Shaping a nanobody against a bacterial DUF1722 protein

A lysine stands out from one helix of this bacterial DUF1722 domain-containing protein, a positive charge among small, hydrophobic and aromatic neighbors. Our binder, a nanobody, lies across this mostly helical surface.

Target: MSGARSSGVFIKFHAEHKLLLMSHSEKHCRQMGILLAQAPGRSSLNELSKKYEVLLLDGLKCMATVKKHVNVLQHMLGYFRELITADEKKEMLDIISQYAKSDLPLIVPLTLFRHYVRKYGVKYLADQYYLNPHPAELILKNHA

Starting nanobody: EVQLVESGGGLVQAGGSLRLSCVASGIILGFHVTAWYRQPPGNERDWVATIDGDETAYADSVKGRFTVSRDNAKNTLYLQMNSLEPEDTATYYCWDLDGNIWGQGTLVTVSS

Folding the sequences together gives this model.
């Protein structure tokens, strides 16, 4: 593992994983963001990287519950407010509701959101790992 | 396309006030951690203030004089700067941490 890390690396990682982190712990996600908000221009990255990695690990230990996933899905829906038709909005809301009731697996609303991100070109969401296959090295898996 | 555009910079006398604006498109500012930075002439960018939801944080050099805020309806970030000092002279940038996007900057000059 490289011992040299820049604040840009942590900022890029955080930007791409924001929604994934929120699905585990919004609290830790906020703490990580506040830490990184001061990172540009700092001369020492060692202390920052240690603090960030501790927060990341602790946040990912929190269970990604159905309620947390619903919160993330509703956040994503906000990016489409001025783009989608009334029928499309109803479809997205209906699928989120069915997921919340455990009538559908998470992959169903995720696949729907991936479709609309592509259809409407919502750049910020397109870069989110939450919506895309995760490289194995970026996933902190819970193994039994 | 994601864009941040700052405005409101200009020349102001020491002790004066100025409000900077940063209009965003392609992101929802209320969902993001956003910040103001400044770059004094010939120096590196320095952190000024951060806003995340209703939480704010400020650099010690600006506490009590500067206020960061956001208007969600206009998708606009503000920096209210009071009691300006010549040391506040800089190009001011807004930054969207969660999208990793910087604005182009707006110049503030504080004369003595």

That lysine is the target's Lys18. Numbering runs sequentially along each chain, without an antibody scheme. All structures and binding outcomes here are computed, not measured. Each mutant is made from, and compared with, the parent: the best design so far.

1. With tyrosine in place of His32 and asparagine in place of Leu97, would you call the nanobody a stronger or weaker binder? Prediction: much weaker. In the parent, CDR1's His32 hydrogen-bonds to target Tyr79, while CDR3's Leu97 rests against target His14, Gly33, Leu36 and Ala37. The mutant cannot be placed reliably. A polar amide may suit that largely nonpolar patch poorly, but either edit could be responsible.

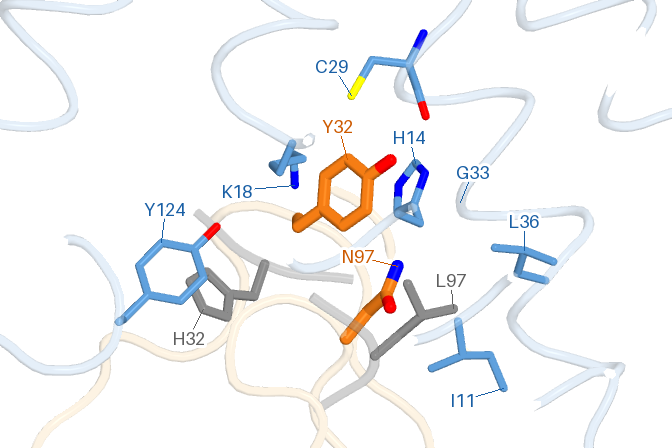
Tyr32 and Asn97 laid onto the parent's pose near target Tyr124, His14 and Leu36, with old side chains gray, new ones orange and target residues blue. Each close-up shows one of several predicted models, with close polar atoms joined by dashes; the discussion ignores those that don't recur across predictions.

2. What affinity change is expected from phenylalanine in place of Leu97 and glutamine in place of Asp98? Prediction: a large decrease. Phe97 reaches target Ile11 but leaves Gly33 and Ala37. Gln98 hydrogen-bonds to target Lys18 and Tyr124, yet cannot keep aspartate's salt bridge to the lysine. Binder Asp52 picks up such a bridge, evidently without making up the loss.

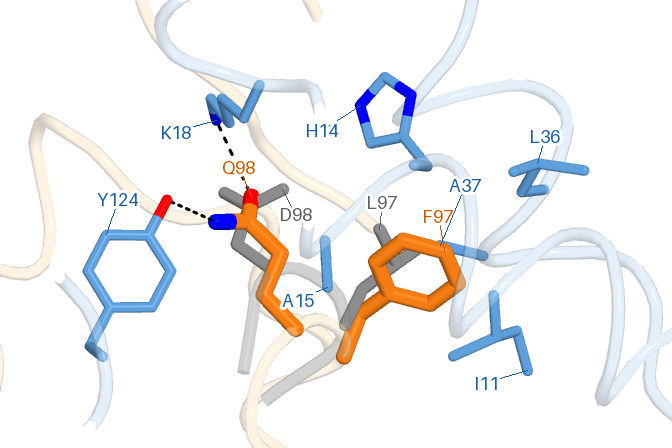
Phe97 and Gln98 with target Ile11, His14, Lys18 and Tyr124.

3. Is binding gained or reduced with tyrosine in place of Val33? Prediction: greatly reduced. This CDR1 valine sits against the target's Gly33, and with tyrosine no trustworthy complex emerges. Glycine lets a partner come close to the helix, probably too close to leave room for a ring.

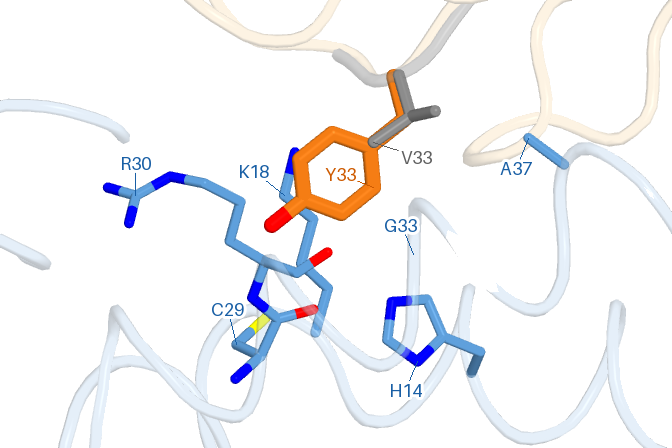
Tyr33 with target Lys18, Arg30 and Gly33.

4. Is binding diminished with histidine in place of Gly99? Prediction: no, it is enhanced. The CDR3 glycine only grazes target Tyr124, whereas histidine packs against it, and binder Asp98 gains a hydrogen bond to the same tyrosine. The ring seems to fill unused space. This mutant becomes the parent.

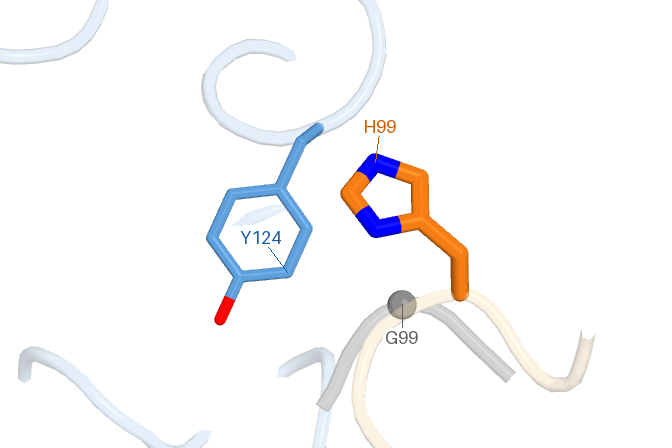
His99 with target Tyr124.

5. Would histidine in place of Phe31 and valine in place of Thr50 make a stronger or weaker binder? Prediction: neither; comparable to before. His31 keeps the backbone hydrogen bond to target Lys18 and the contact with His75, but loses Gly78 and Tyr79. CDR2's Val50 meets target Ile34 and Ala37, just as threonine does. The edits may be harmless or may offset each other; neither is kept.

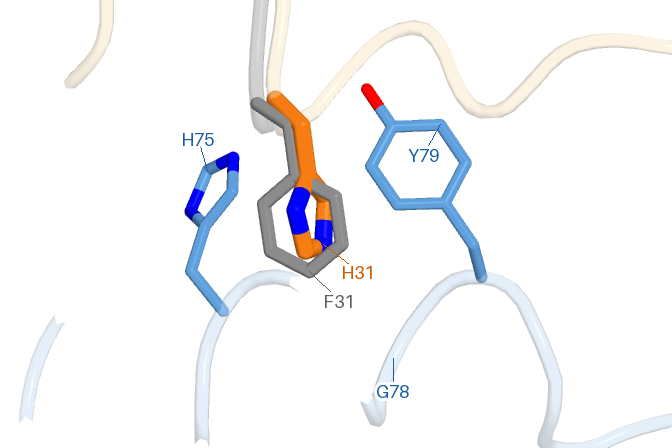
His31 with target His75, Gly78 and Tyr79.

6. How should affinity change with leucine in place of Val33 and threonine in place of Ile51? Prediction: a large decrease. The modelled complex becomes too uncertain to read. Ile51 only brushes target Ile34 in the parent, though it may support CDR2. Crowding against target Gly33 would fit both this result and the earlier tyrosine.

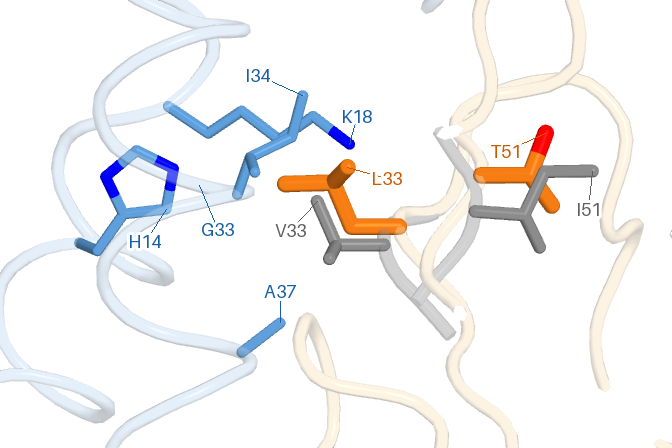
Leu33 and Thr51 with target Gly33, Ile34 and Ala37.

7. Is binding gained or reduced with threonine in place of Val33 and glutamate in place of Asp52? Prediction: gained. Threonine, about valine's size, stays against target Gly33 and adds a hydrogen bond to Lys18. The longer acid in CDR2 moves its salt bridge from target Arg30 to Lys18. Binder Phe31 also gains packing on target Lys18, Leu19 and Met22. Both edits carry forward, with the credit undivided.

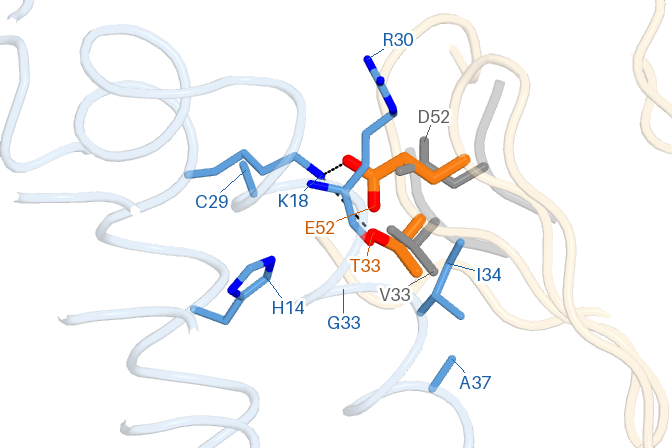
Thr33 and Glu52 with target Lys18, Arg30 and Gly33.

8. Does threonine in place of Glu55 diminish binding? Prediction: no, it is about the same. The CDR2 glutamate skims target Arg30, Gln31 and Ile34, while threonine settles against Ile34. This peripheral contact apparently adds little, and the parent stays.

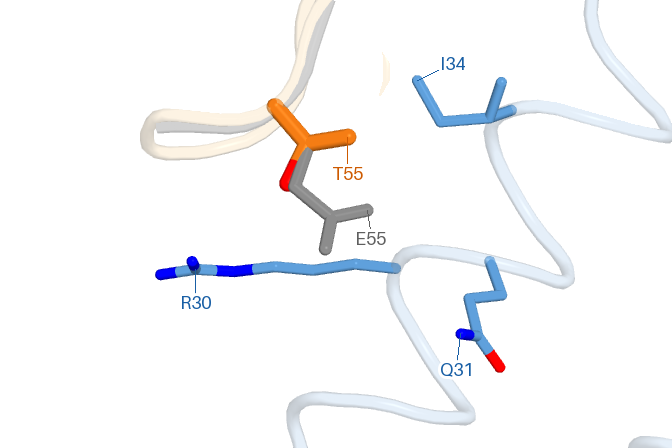
Thr55 with target Arg30, Gln31 and Ile34.

9. Is the binder stronger or weaker with leucine in place of Phe31 and proline in place of Gly53? Prediction: weaker. Leucine keeps the backbone hydrogen bond but gives up packing on target Lys18, Leu19 and Met22. Pro53 finds no lasting contact, and neighboring Glu52 loses its salt bridge to the lysine, perhaps because proline constrains CDR2.

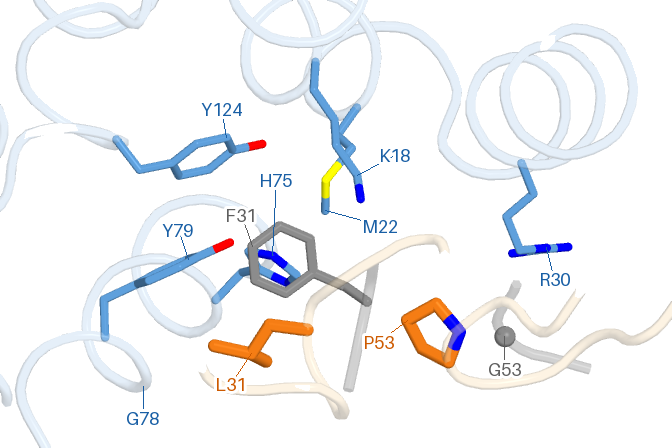
Leu31 and Pro53 with target Lys18, Met22, Arg30 and Tyr79.

10. What happens to affinity with proline in place of Phe31 and glycine in place of Ala35? Prediction: a decrease. Proline retains the backbone hydrogen bond, but of phenylalanine's packing partners only target His75 remains. Gly35 loses alanine's light touch on target Ala37, and binder Leu97 leaves that residue too. Thinner packing at either place could explain the result.

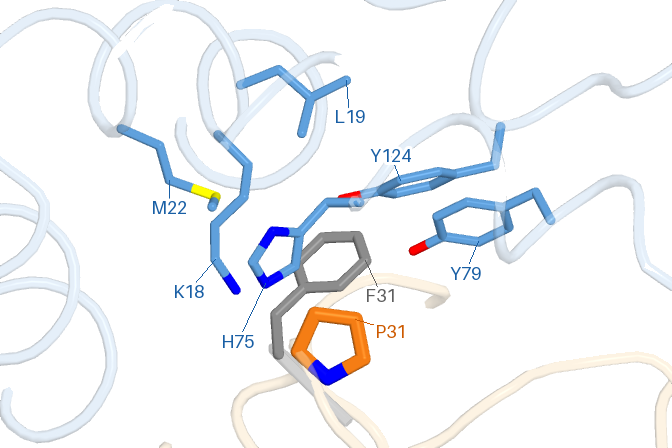
Pro31 with target Lys18, Leu19, Met22, His75 and Tyr79.

11. Is binding gained or reduced with glutamine in place of Glu52 and tyrosine in place of Gly53? Prediction: reduced. Gln52 lies against target Arg30 and Ile34 but has no charge to pair with Lys18. Tyr53 packs on Arg30, which glycine hardly reaches. The missing charge is a plausible cause, though it is not tested alone.

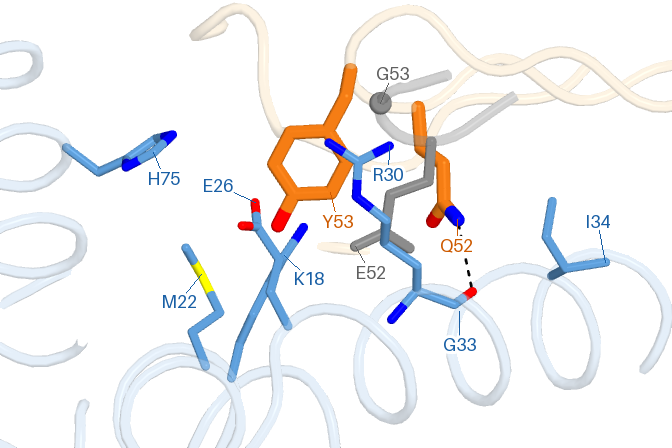
Gln52 and Tyr53 with target Lys18, Arg30 and Ile34.

12. Is binding diminished with proline in place of Ile28 and aspartate in place of Glu52? Prediction: no, it is enhanced. CDR1's Pro28 keeps target Tyr79 while releasing Gly78. The restored Asp52 holds the salt bridge to target Lys18 and adds Ile34, and binder Asp54 now pairs with target Arg30. Serving both positive charges may help, as might a stiffer CDR1. Both edits enter the parent.

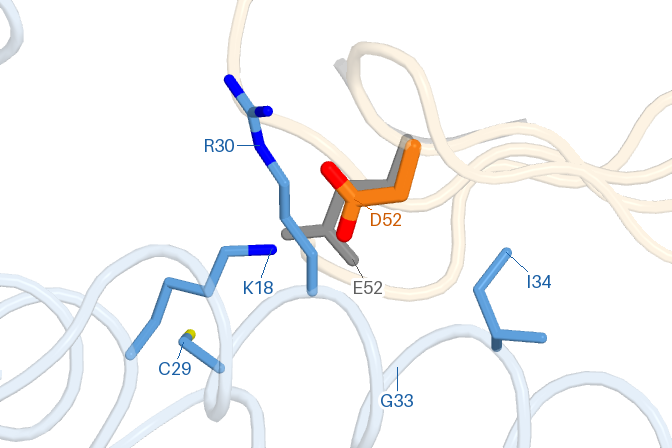
Asp52 with target Lys18, Arg30 and Ile34.

13. Would you expect a stronger or weaker binder from serine in place of Thr33 and asparagine in place of Asp98? Prediction: weaker. Both residues keep a foothold, on target Gly33 and Tyr124 respectively, but their hydrogen bond and salt bridge to Lys18 disappear. Binder Phe31 also loses its packing on target Lys18, Leu19 and Met22, suggesting that the contacts around the lysine support one another.

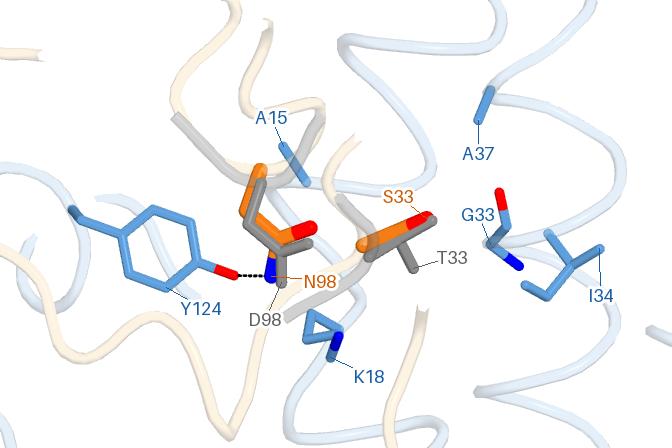
Ser33 and Asn98 with target Lys18, Gly33 and Tyr124.

14. What affinity change is expected from tyrosine in place of Asp54? Prediction: none to speak of. A salt bridge to target Arg30 gives way to packing against the same arginine. That particular charge pair appears replaceable, and the parent is retained.

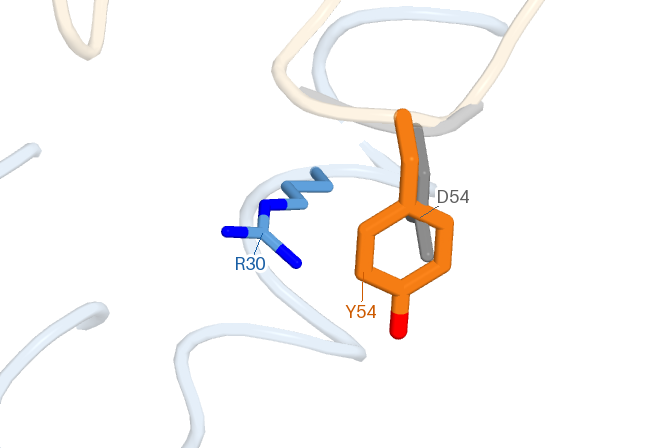
Tyr54 with target Arg30.

15. Is binding gained or reduced with isoleucine in place of Pro28 and glutamate in place of His32? Prediction: neither; it is essentially unchanged. Ile28 regains target Gly78, and Glu32 preserves the hydrogen bond to target Tyr79. Binder Asp52 switches its salt bridge from target Lys18 to Arg30, while binder Asp54 loses its own. The contacts do not explain why this costs so little. The parent stands.

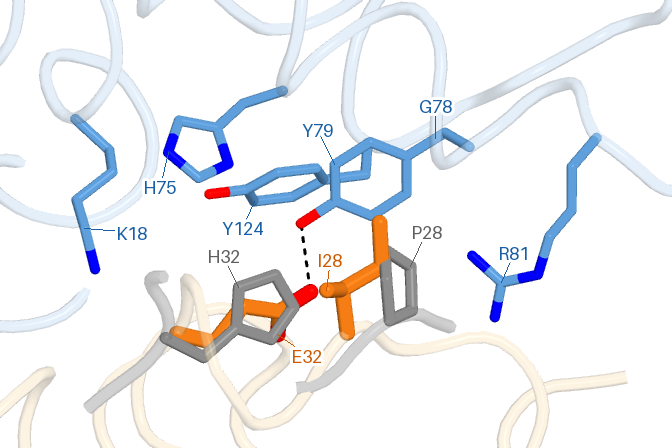
Ile28 and Glu32 with target Lys18, Gly78 and Tyr79.

16. Is binding diminished with tyrosine in place of Phe31 and asparagine in place of Asp52? Prediction: yes, diminished. Tyr31 keeps the backbone hydrogen bond but packs only on target His75; its hydroxyl may be unwelcome near Leu19 and Met22. Neutral Asn52 forfeits the salt bridge to target Lys18, and binder Thr33 loses its hydrogen bond there. Either edit could be the cause.

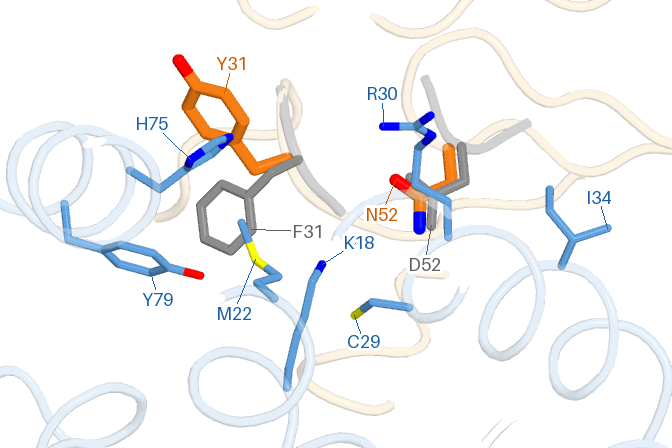
Tyr31 and Asn52 with target Lys18, Met22, Arg30 and His75.

17. Does phenylalanine in place of His32 give a stronger or weaker binder? Prediction: weaker. The ring packs on target Tyr79 and Tyr124 but cannot replace histidine's hydrogen bond to Tyr79. Binder Phe31 and Asp98 also lose hydrogen bonds, to target Lys18 and Tyr124 respectively. With glutamate tolerated earlier, this suggests that hydrogen bonding matters more here than aromatic packing.

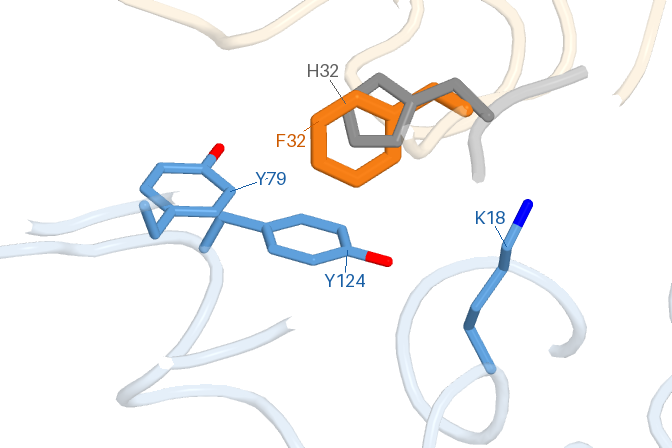
Phe32 with target Lys18, Tyr79 and Tyr124.

The best design overall is mutant 12, predicted to bind far better than the start, with a confidently modelled interface. It differs by Pro28, Thr33 and His99, since position 52 returns to aspartate.

Final nanobody: EVQLVESGGGLVQAGGSLRLSCVASGIPLGFHTTAWYRQPPGNERDWVATIDGDETAYADSVKGRFTVSRDNAKNTLYLQMNSLEPEDTATYYCWDLDHNIWGQGTLVTVSS

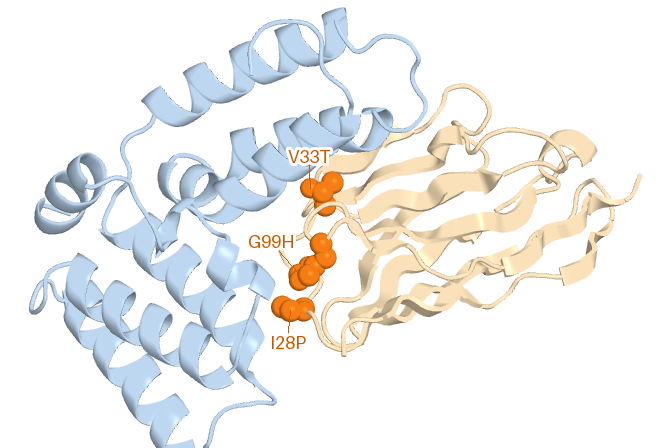
The final complex, with the target pale blue, the binder pale orange and side chains that differ from the start as orange spheres.

So what does this target want? The predictions favor surrounding its Lys18 with acids at binder positions 52 and 98, a threonine hydroxyl at 33, and the backbone and ring of Phe31. For the target's tyrosines, they favor a hydrogen-bonding side chain at binder position 32 facing Tyr79, and histidine at 99 against Tyr124. Binder Leu97 covers the patch around target Leu36 and Ala37, alongside Trp95 and framework Tyr37 and Trp47, three residues never varied. Binder positions 54 and 55 appear more forgiving.

The predictions argue against bulk at binder position 33 and phenylalanine at 32. They also discourage neutral amides at 52 or 98 and replacing Leu97 or, once it packs on target Leu19 and Met22, Phe31, though those cautions rest on paired edits.